# Designing a minibinder against a bacterial DUF3768 domain-containing protein

Target, a bacterial DUF3768 domain-containing protein: MHDENATQMAALNGQARRSFDGCRVVITQGIQALGEASISSVLSAVRQFDAFTCDNDPFGEQDFGQITHDGHSIFWKFDYYDLDFTMHSPDPSDPSVTARILTVMLAEEY

Starting minibinder: MREAILKILQELEKKNRVVLLSFLSSIYRMFAREATEEQTERFYELWKKVINQEINVEELVDEMDEDLLELFFEFAKRLKR

Here is the predicted structure of the unmutated complex.
């Protein structure tokens, strides 16, 4: 179910994804193994991603996406923790209490 | 069912703990949307212990009641498809 909170989540996630500011970007071992040029291309594709649909983003939070790079299926995904990394964020729509993690990984790793 | 769930989680953990936690975060979101509040709270308390490294994936699976395991397994299958 979408609400005004989902719209705010999409704005926060989109801003963080496009800038890599306001989140911590984690690159998995599978992505690192692709090599520096591919990593750069993958991260650029993540920052430029705009292919959200009702089917792949049913809650409108823009927190997950799939891209293809050189035949590899790649996922990017946001997760939300409290600032101390002890539990899920108490309010993911509030950056002052949220540590936002953007993970870039091979789909096969997930 | 417990064994299948444990195998999924152990394979994720072998690859990367960050991936394991991201997978469990997705499971939590599915609980929050589709399970009762009581079931979601019970899963959330276990998930917090995994985040804090107070319990491991074997303990997580052992501590889930049958109703949580059925939901977890269904949600996990959807994520893996």
């Amino acid at each position: 179910m979408h609400d005004e909170n989902a719209t705010q989540m999409a704005a926060l996630n989109g801003q963080a994804r496009r800038s890599f500011d306001g989140c911590r970007v984690v690159i998995t071992q599978g992505i690192q193994a692709l090599g520096e040029a591919s990593i750069s291309s993958v991260l650029s594709a993540v920052r430029q991603f705009d292919a959200f649909t009702c089917d792949n983003d049913p809650f409108g939070e823009q927190d997950f996406g799939q891209i293809t790079h050189d035949g590899h299926s790649i996922f990017w995904k946001f997760d939300y923790y409290d600032l101390d990394f002890t539990m899920h964020s108490p309010d993911p729509s509030d950056p002052s209490v949220t540590a936002r993690i953007l993970t870039v990984m091979l789909a096969e790793e997930y | 069912m417990r064994e299948a769930i444990l195998k999924i989680l152990q394979e994720l953990e072998k690859k990367n703990r960050v991936v394991l936690l991201s997978f469990l975060s997705s499971i939590y979101r599915m609980f929050a949307r589709e399970a009762t509040e009581e079931q979601t709270e019970r899963f959330y308390e276990l998930w917090k212990k995994v985040i804090n490294q107070e319990i491991n994936v074997e303990e997580l699976v052992d501590e889930m009641d049958e109703d949580l395991l059925e939901l977890f397994f269904e949600f996990a299958k959807r994520l893996k498809r």

All structures and binding outcomes here come from computed models of the complex, and none is measured.

## Helices 2 and 3 against the target's strands and loops

Within the binder, the I51E mutation sharply decreases predicted affinity for the target. In the starting design, I51 on helix 3 rests against the target's Y81, T86 and M87, a largely nonpolar patch. The variant cannot be placed on the target with confidence. A likely reason is that glutamate must shed water to sit here and finds no positive partner among these residues. The starting design remains the incumbent, the design on which the next variant is built.

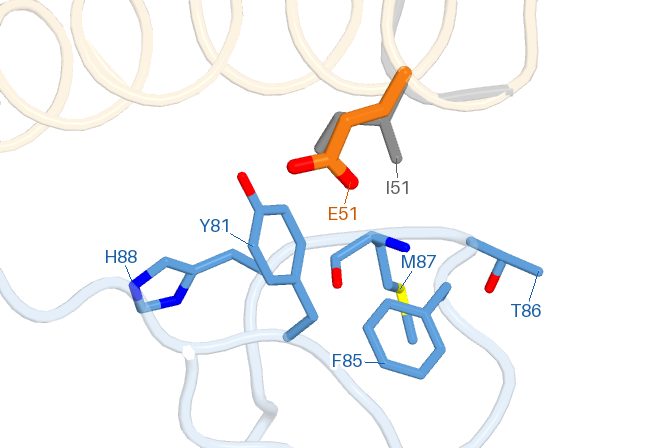
I51E overlaid on the earlier pose near target Y81, T86 and M87, with the old side chain gray, the new one orange and target residues blue. Each close-up shows one of several predicted models, with close polar atoms joined by dashes; a bond that most other predictions lack is treated as absent in the text.

Assuming the binder acquires S25R, the complex with the target is expected to be less stable. S25, on helix 2, hydrogen-bonds to D79 on a target strand. Arginine forms salt bridges with the target's D63 and D79, lies against D63 and F64, and hydrogen-bonds to Y110 and the F78 backbone. However, the binder also adopts a different pose. The long side chain may fit only by shifting the rest of the interface, at a cost its new bonds do not repay. S25 stays.

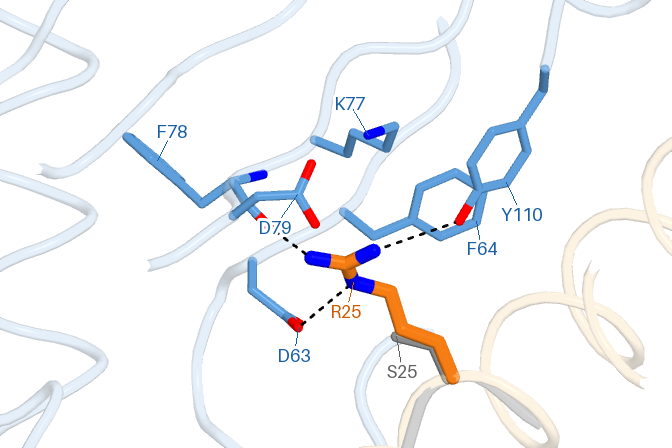
S25R with the old binder overlaid on the new pose, near target D63, F64, F78, D79 and Y110.

## Helix 2 and the F59 loop

If R33L is introduced, the predicted verdict for binding is severe impairment. The binder's R33, on helix 2, lies against F59 in a target loop, and the leucine variant has no reliable placement. Leucine can pack on an aromatic ring, so hydrophobicity alone seems insufficient. Arginine also offers reach and a positive charge, which could suit both the ring and the target's nearby E61. The incumbent keeps R33.

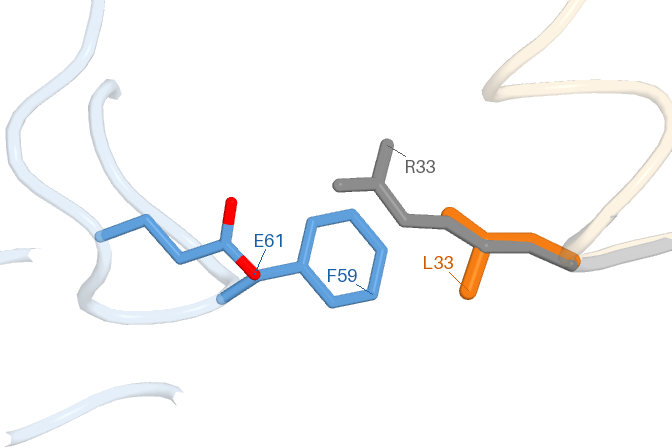
R33L overlaid on the earlier pose beside target F59 and E61.

The R33E change also greatly decreases the binder's computed affinity. Again, the contact with target F59 gives way to a complex that cannot be modelled with confidence. Glutamate keeps the position polar but reverses its charge, and may be repelled by target E61. Together with the leucine result, this suggests that the site prefers a cation, and the mutation is dropped.

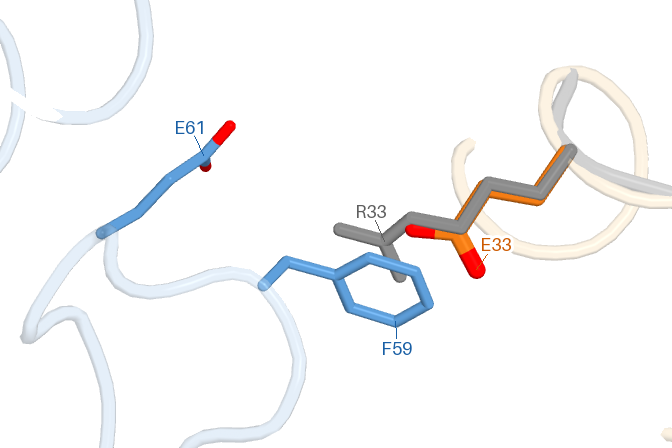
R33E overlaid on the earlier pose beside target F59 and E61.

## Helix 2 and the target's C-terminal residues

Assuming the binder acquires V19R, the modelled complex is far less stable. V19, early in helix 2, sits against the target's M105 and its terminal Y110. No dependable pose emerges with arginine. Valine is compact and nonpolar, a natural match for a methionine and an aromatic ring, whereas arginine probably brings too much length and a charge that is costly to bury. V19 is retained.

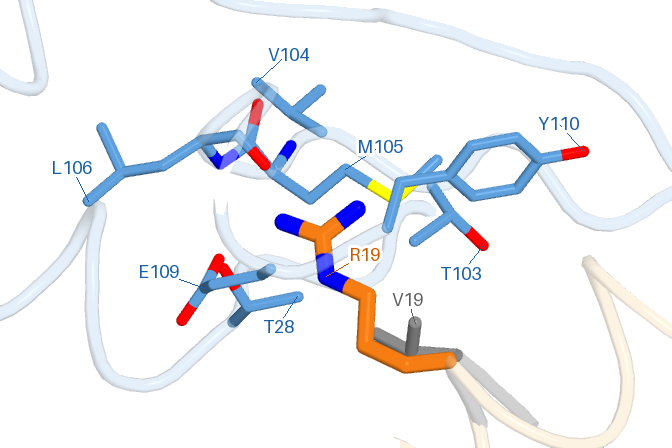
V19R overlaid on the earlier pose among target T28, T103, M105, E109 and Y110.

## Helix 3 and T86

If N52Q is introduced, the predicted verdict is improvement. The binder's N52, on helix 3, touches T86 in a target loop and hydrogen-bonds to its backbone. Q52 does the same, so the contacts do not explain the gain. Perhaps the extra methylene lets the amide reach the backbone with less strain. N52Q is carried forward in the new incumbent.

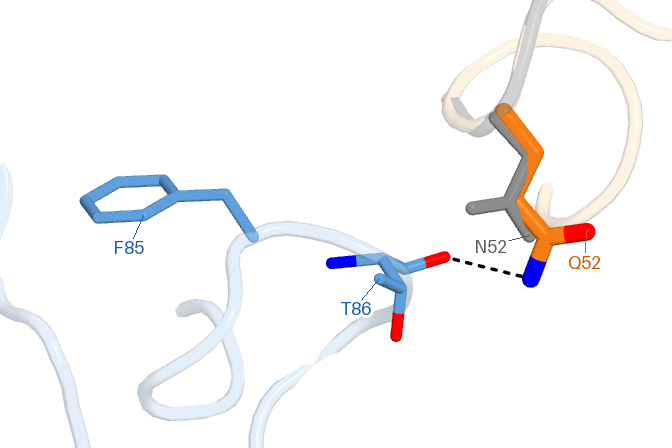
N52Q beside target F85 and T86.

Within this binder, Q52Y causes a large drop in predicted affinity. Q52 holds the target's T86 through packing and a backbone hydrogen bond, while the tyrosine variant yields no trustworthy pose. Tyrosine can hydrogen-bond too, but its hydroxyl sits at the far end of a rigid ring. The site seems to suit a slimmer amide that can turn toward the backbone. The incumbent keeps Q52.

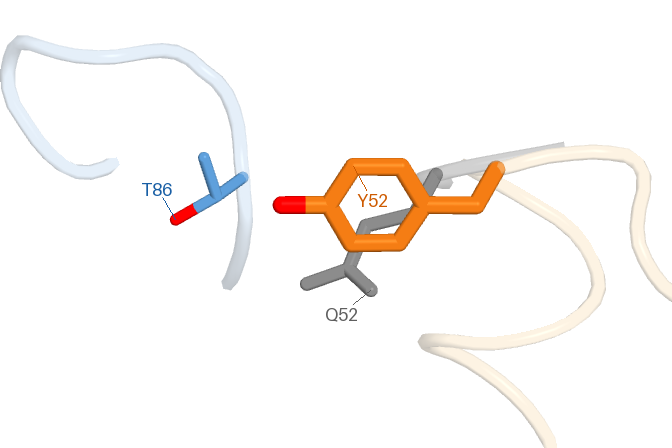
Q52Y beside target T86.

## Helix 2 along F59, Y110 and K77

With R33K in the binder, the complex is expected to be less stable. K33 lies against target F59 as arginine does, and the binder's R29 now touches that ring as well, so no lost contact accounts for the decline. Lysine does less harm than leucine or glutamate, which fits a preference for positive charge. Arginine's flat guanidinium group may simply meet the ring better than an ammonium group can. R33 stays.

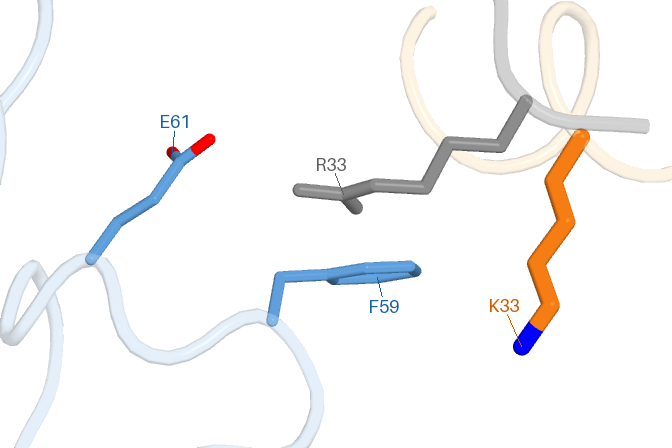
R33K beside target F59 and E61.

If F23L is introduced, the prediction for binding is essentially no change. Both phenylalanine and leucine at this helix 2 position rest on the target's Y110, suggesting that a nonpolar side chain suffices without an aromatic ring. On binder helix 1, L12 loses its contact with target Y110 and K15 no longer packs against E109, at no clear net cost. The variant offers no advantage, so the incumbent keeps F23.

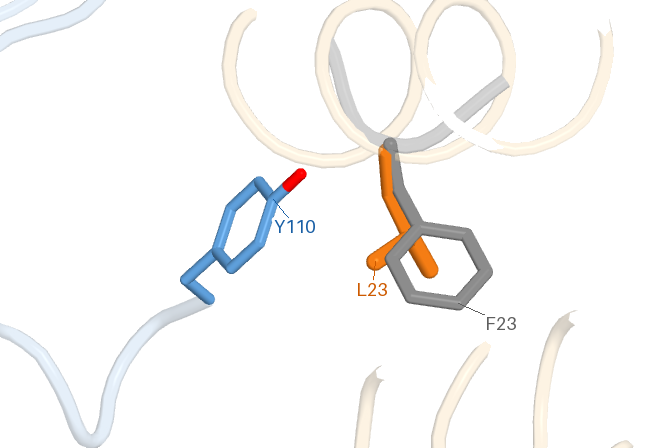
F23L beside target Y110.

The S22W change strongly decreases the binder's predicted affinity. S22, on helix 2, hydrogen-bonds to the target's K77 and D79 through its side chain and to K77 through its backbone. With tryptophan, the model finds no convincing arrangement. A backbone bond implies that the helix runs close to the target here, so a bulky indole probably has no room, besides removing the hydroxyl that serves two charged residues. S22 is kept.

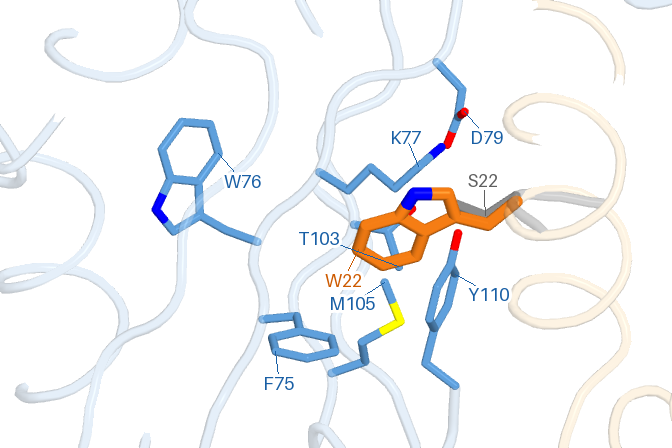
S22W overlaid on the earlier pose among target K77, D79, T103, M105 and Y110.

## The Y81 patch and the target's acidic residues

Assuming the binder acquires I51L, the modelled complex is about as stable as before. On helix 3, leucine covers the same target residues as isoleucine: Y81, T86 and M87. Set beside the glutamate variant, this suggests that the patch needs nonpolar bulk but cares little where the side chain branches. With nothing gained, I51 remains.

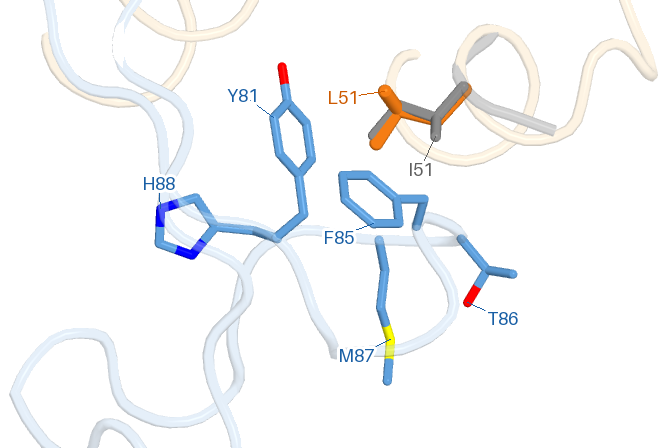
I51L against target Y81, T86 and M87.

If R29F is introduced, the computed verdict is impairment. The binder's R29, on helix 2, forms salt bridges with the target's E61 and D63. Phenylalanine gives up both and settles against target H88 instead. The new ring contact apparently cannot make up for leaving two carboxylates without their partner, and the incumbent keeps R29.

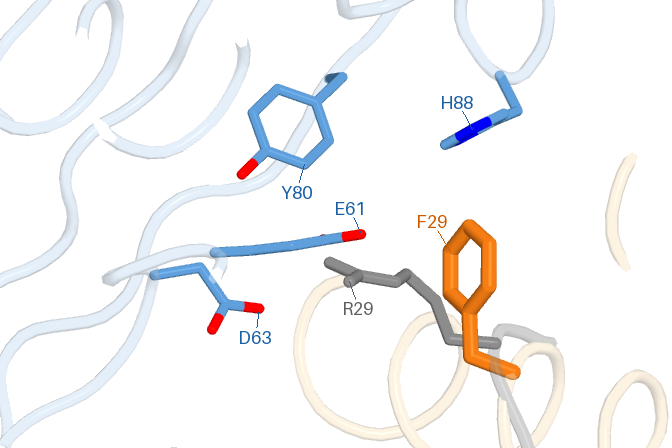
R29F among target E61, D63, Y80 and H88.

Within the binder, S22I lowers predicted affinity by a wide margin. S22 bonds to the target's K77 and D79, and with isoleucine in its place the pose becomes uncertain. Isoleucine is much smaller than tryptophan, yet it too is bulkier than serine and lacks a hydroxyl. Both results point toward a small polar residue, though they cannot separate crowding from lost hydrogen bonds. S22 stays.

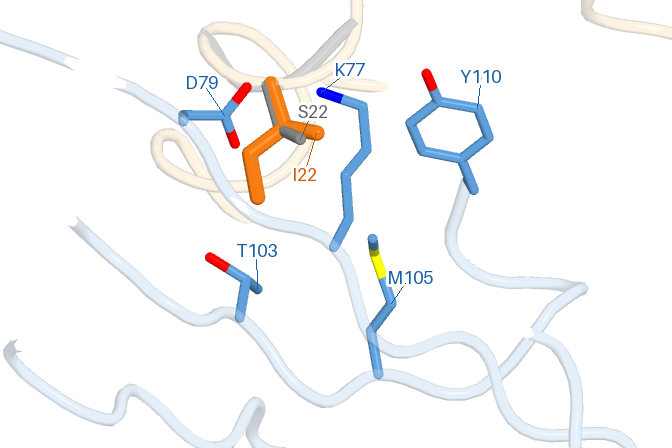
S22I overlaid on the earlier pose near target K77, D79, M105 and Y110.

## The binder loop facing T28 and Q29

Assuming the binder acquires N16D, the complex is predicted to be more stable. N16, in the loop between helices 1 and 2, only grazes the target's T28. D16 packs against T28 and hydrogen-bonds to the backbone of Q29, while the binder's V19 gains a contact with target E109. Q29 lies in a target helix, and a carboxylate is a strong acceptor for a backbone NH, which may help seat this end of the binder. N16D joins N52Q in the incumbent.

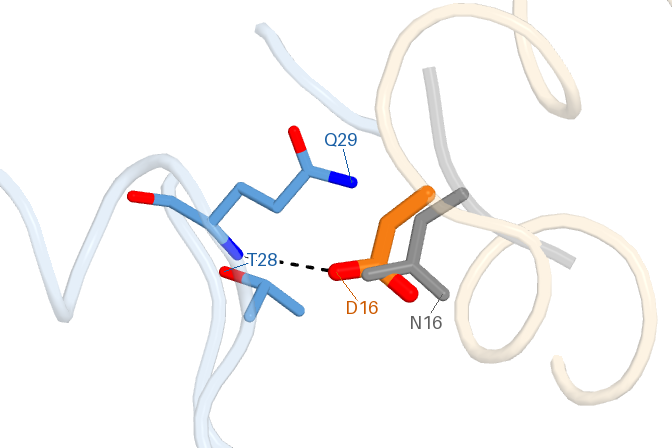
N16D beside target T28 and Q29.

## The loops carrying H88 and F59

If Y44K is introduced, the predicted verdict for binding is improvement. Y44, on helix 3, lies against the target's H88 and hydrogen-bonds to its backbone. K44 gives up both interactions and rests on M87, presumably through its aliphatic stem. The binder's W47 also leaves H88, while R29 gains contacts with target Y80 and H88. The benefit may come from this repacking as much as from lysine itself, but the contacts do not settle the question. Y44K is carried forward.

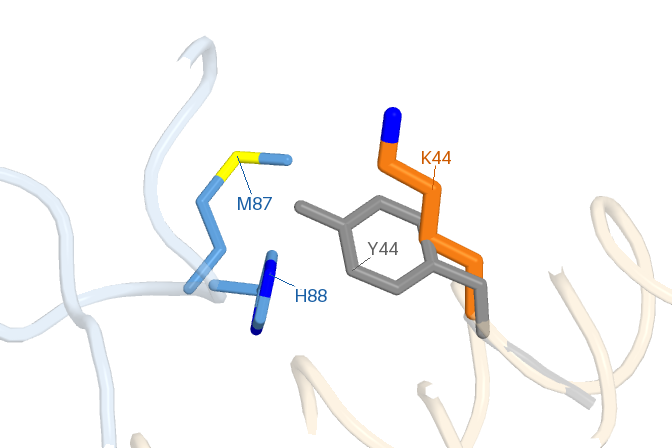
Y44K beside target M87 and H88.

The R33F change greatly decreases the binder's expected affinity. In the current incumbent, R33 both lies against target F59 and forms a salt bridge with E61. The phenylalanine variant cannot be positioned with any confidence. A ring could in principle stack on F59, but it cannot pair with E61. All four substitutions here fit the inference that positive charge matters and arginine presents it best. R33 is retained.

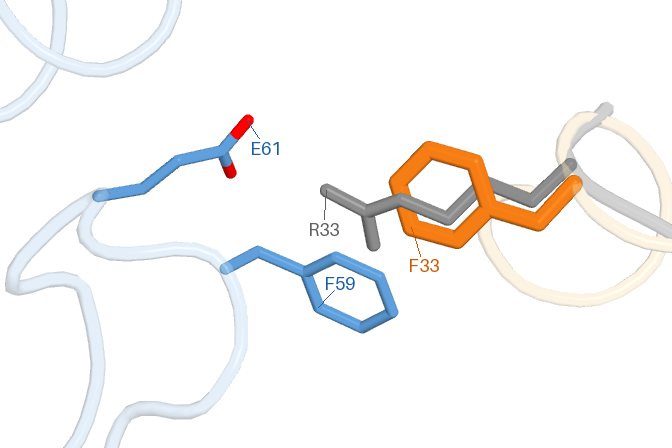
R33F overlaid on the earlier pose beside target F59 and E61.

## What the target wants from a binder

The best design carries N16D, Y44K and N52Q. Its predicted binding is far better than that of the starting design, and its interface is modelled with confidence.

Final minibinder: MREAILKILQELEKKDRVVLLSFLSSIYRMFAREATEEQTERFKELWKKVIQQEINVEELVDEMDEDLLELFFEFAKRLKR

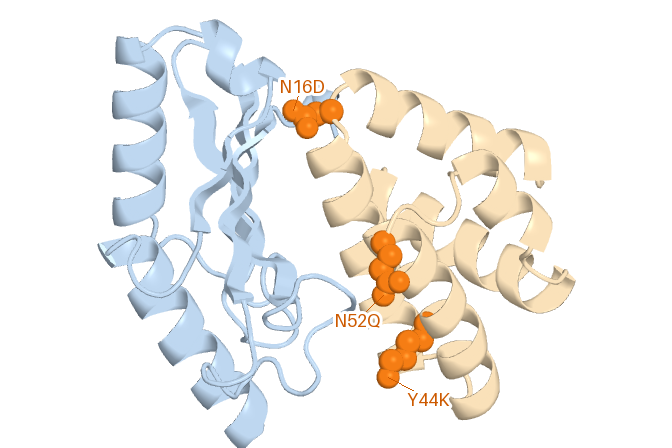
The whole final complex, with the target pale blue, the binder pale orange and the side chains that differ from the start as orange spheres.

The predictions favor a binder whose helix 2 lies close against the target's strands, with serines at 22 and 25 bonding to target D79 and S22 also engaging K77. Beside them, the target's M105 and Y110 suit nonpolar partners: a compact valine at binder position 19, and phenylalanine or leucine at 23. Farther along the helix, arginines at 29 and 33 are favored against the target's F59 and E61, and even lysine falls short at 33.

On helix 3, the predictions favor isoleucine or leucine at 51 against target Y81, T86 and M87, glutamine at 52 for the T86 backbone, and lysine over tyrosine at 44. In the binder's loop, aspartate at 16 adds a bond to the target's Q29 backbone.

The models disfavor charge at the nonpolar sites 19 and 51, bulky residues at 22 and 25, an aromatic ring at 52, and loss of positive charge at 29 or 33. They also caution against choosing a side chain for its added bonds alone, since arginine at 25 gains several yet changes the pose and weakens predicted binding.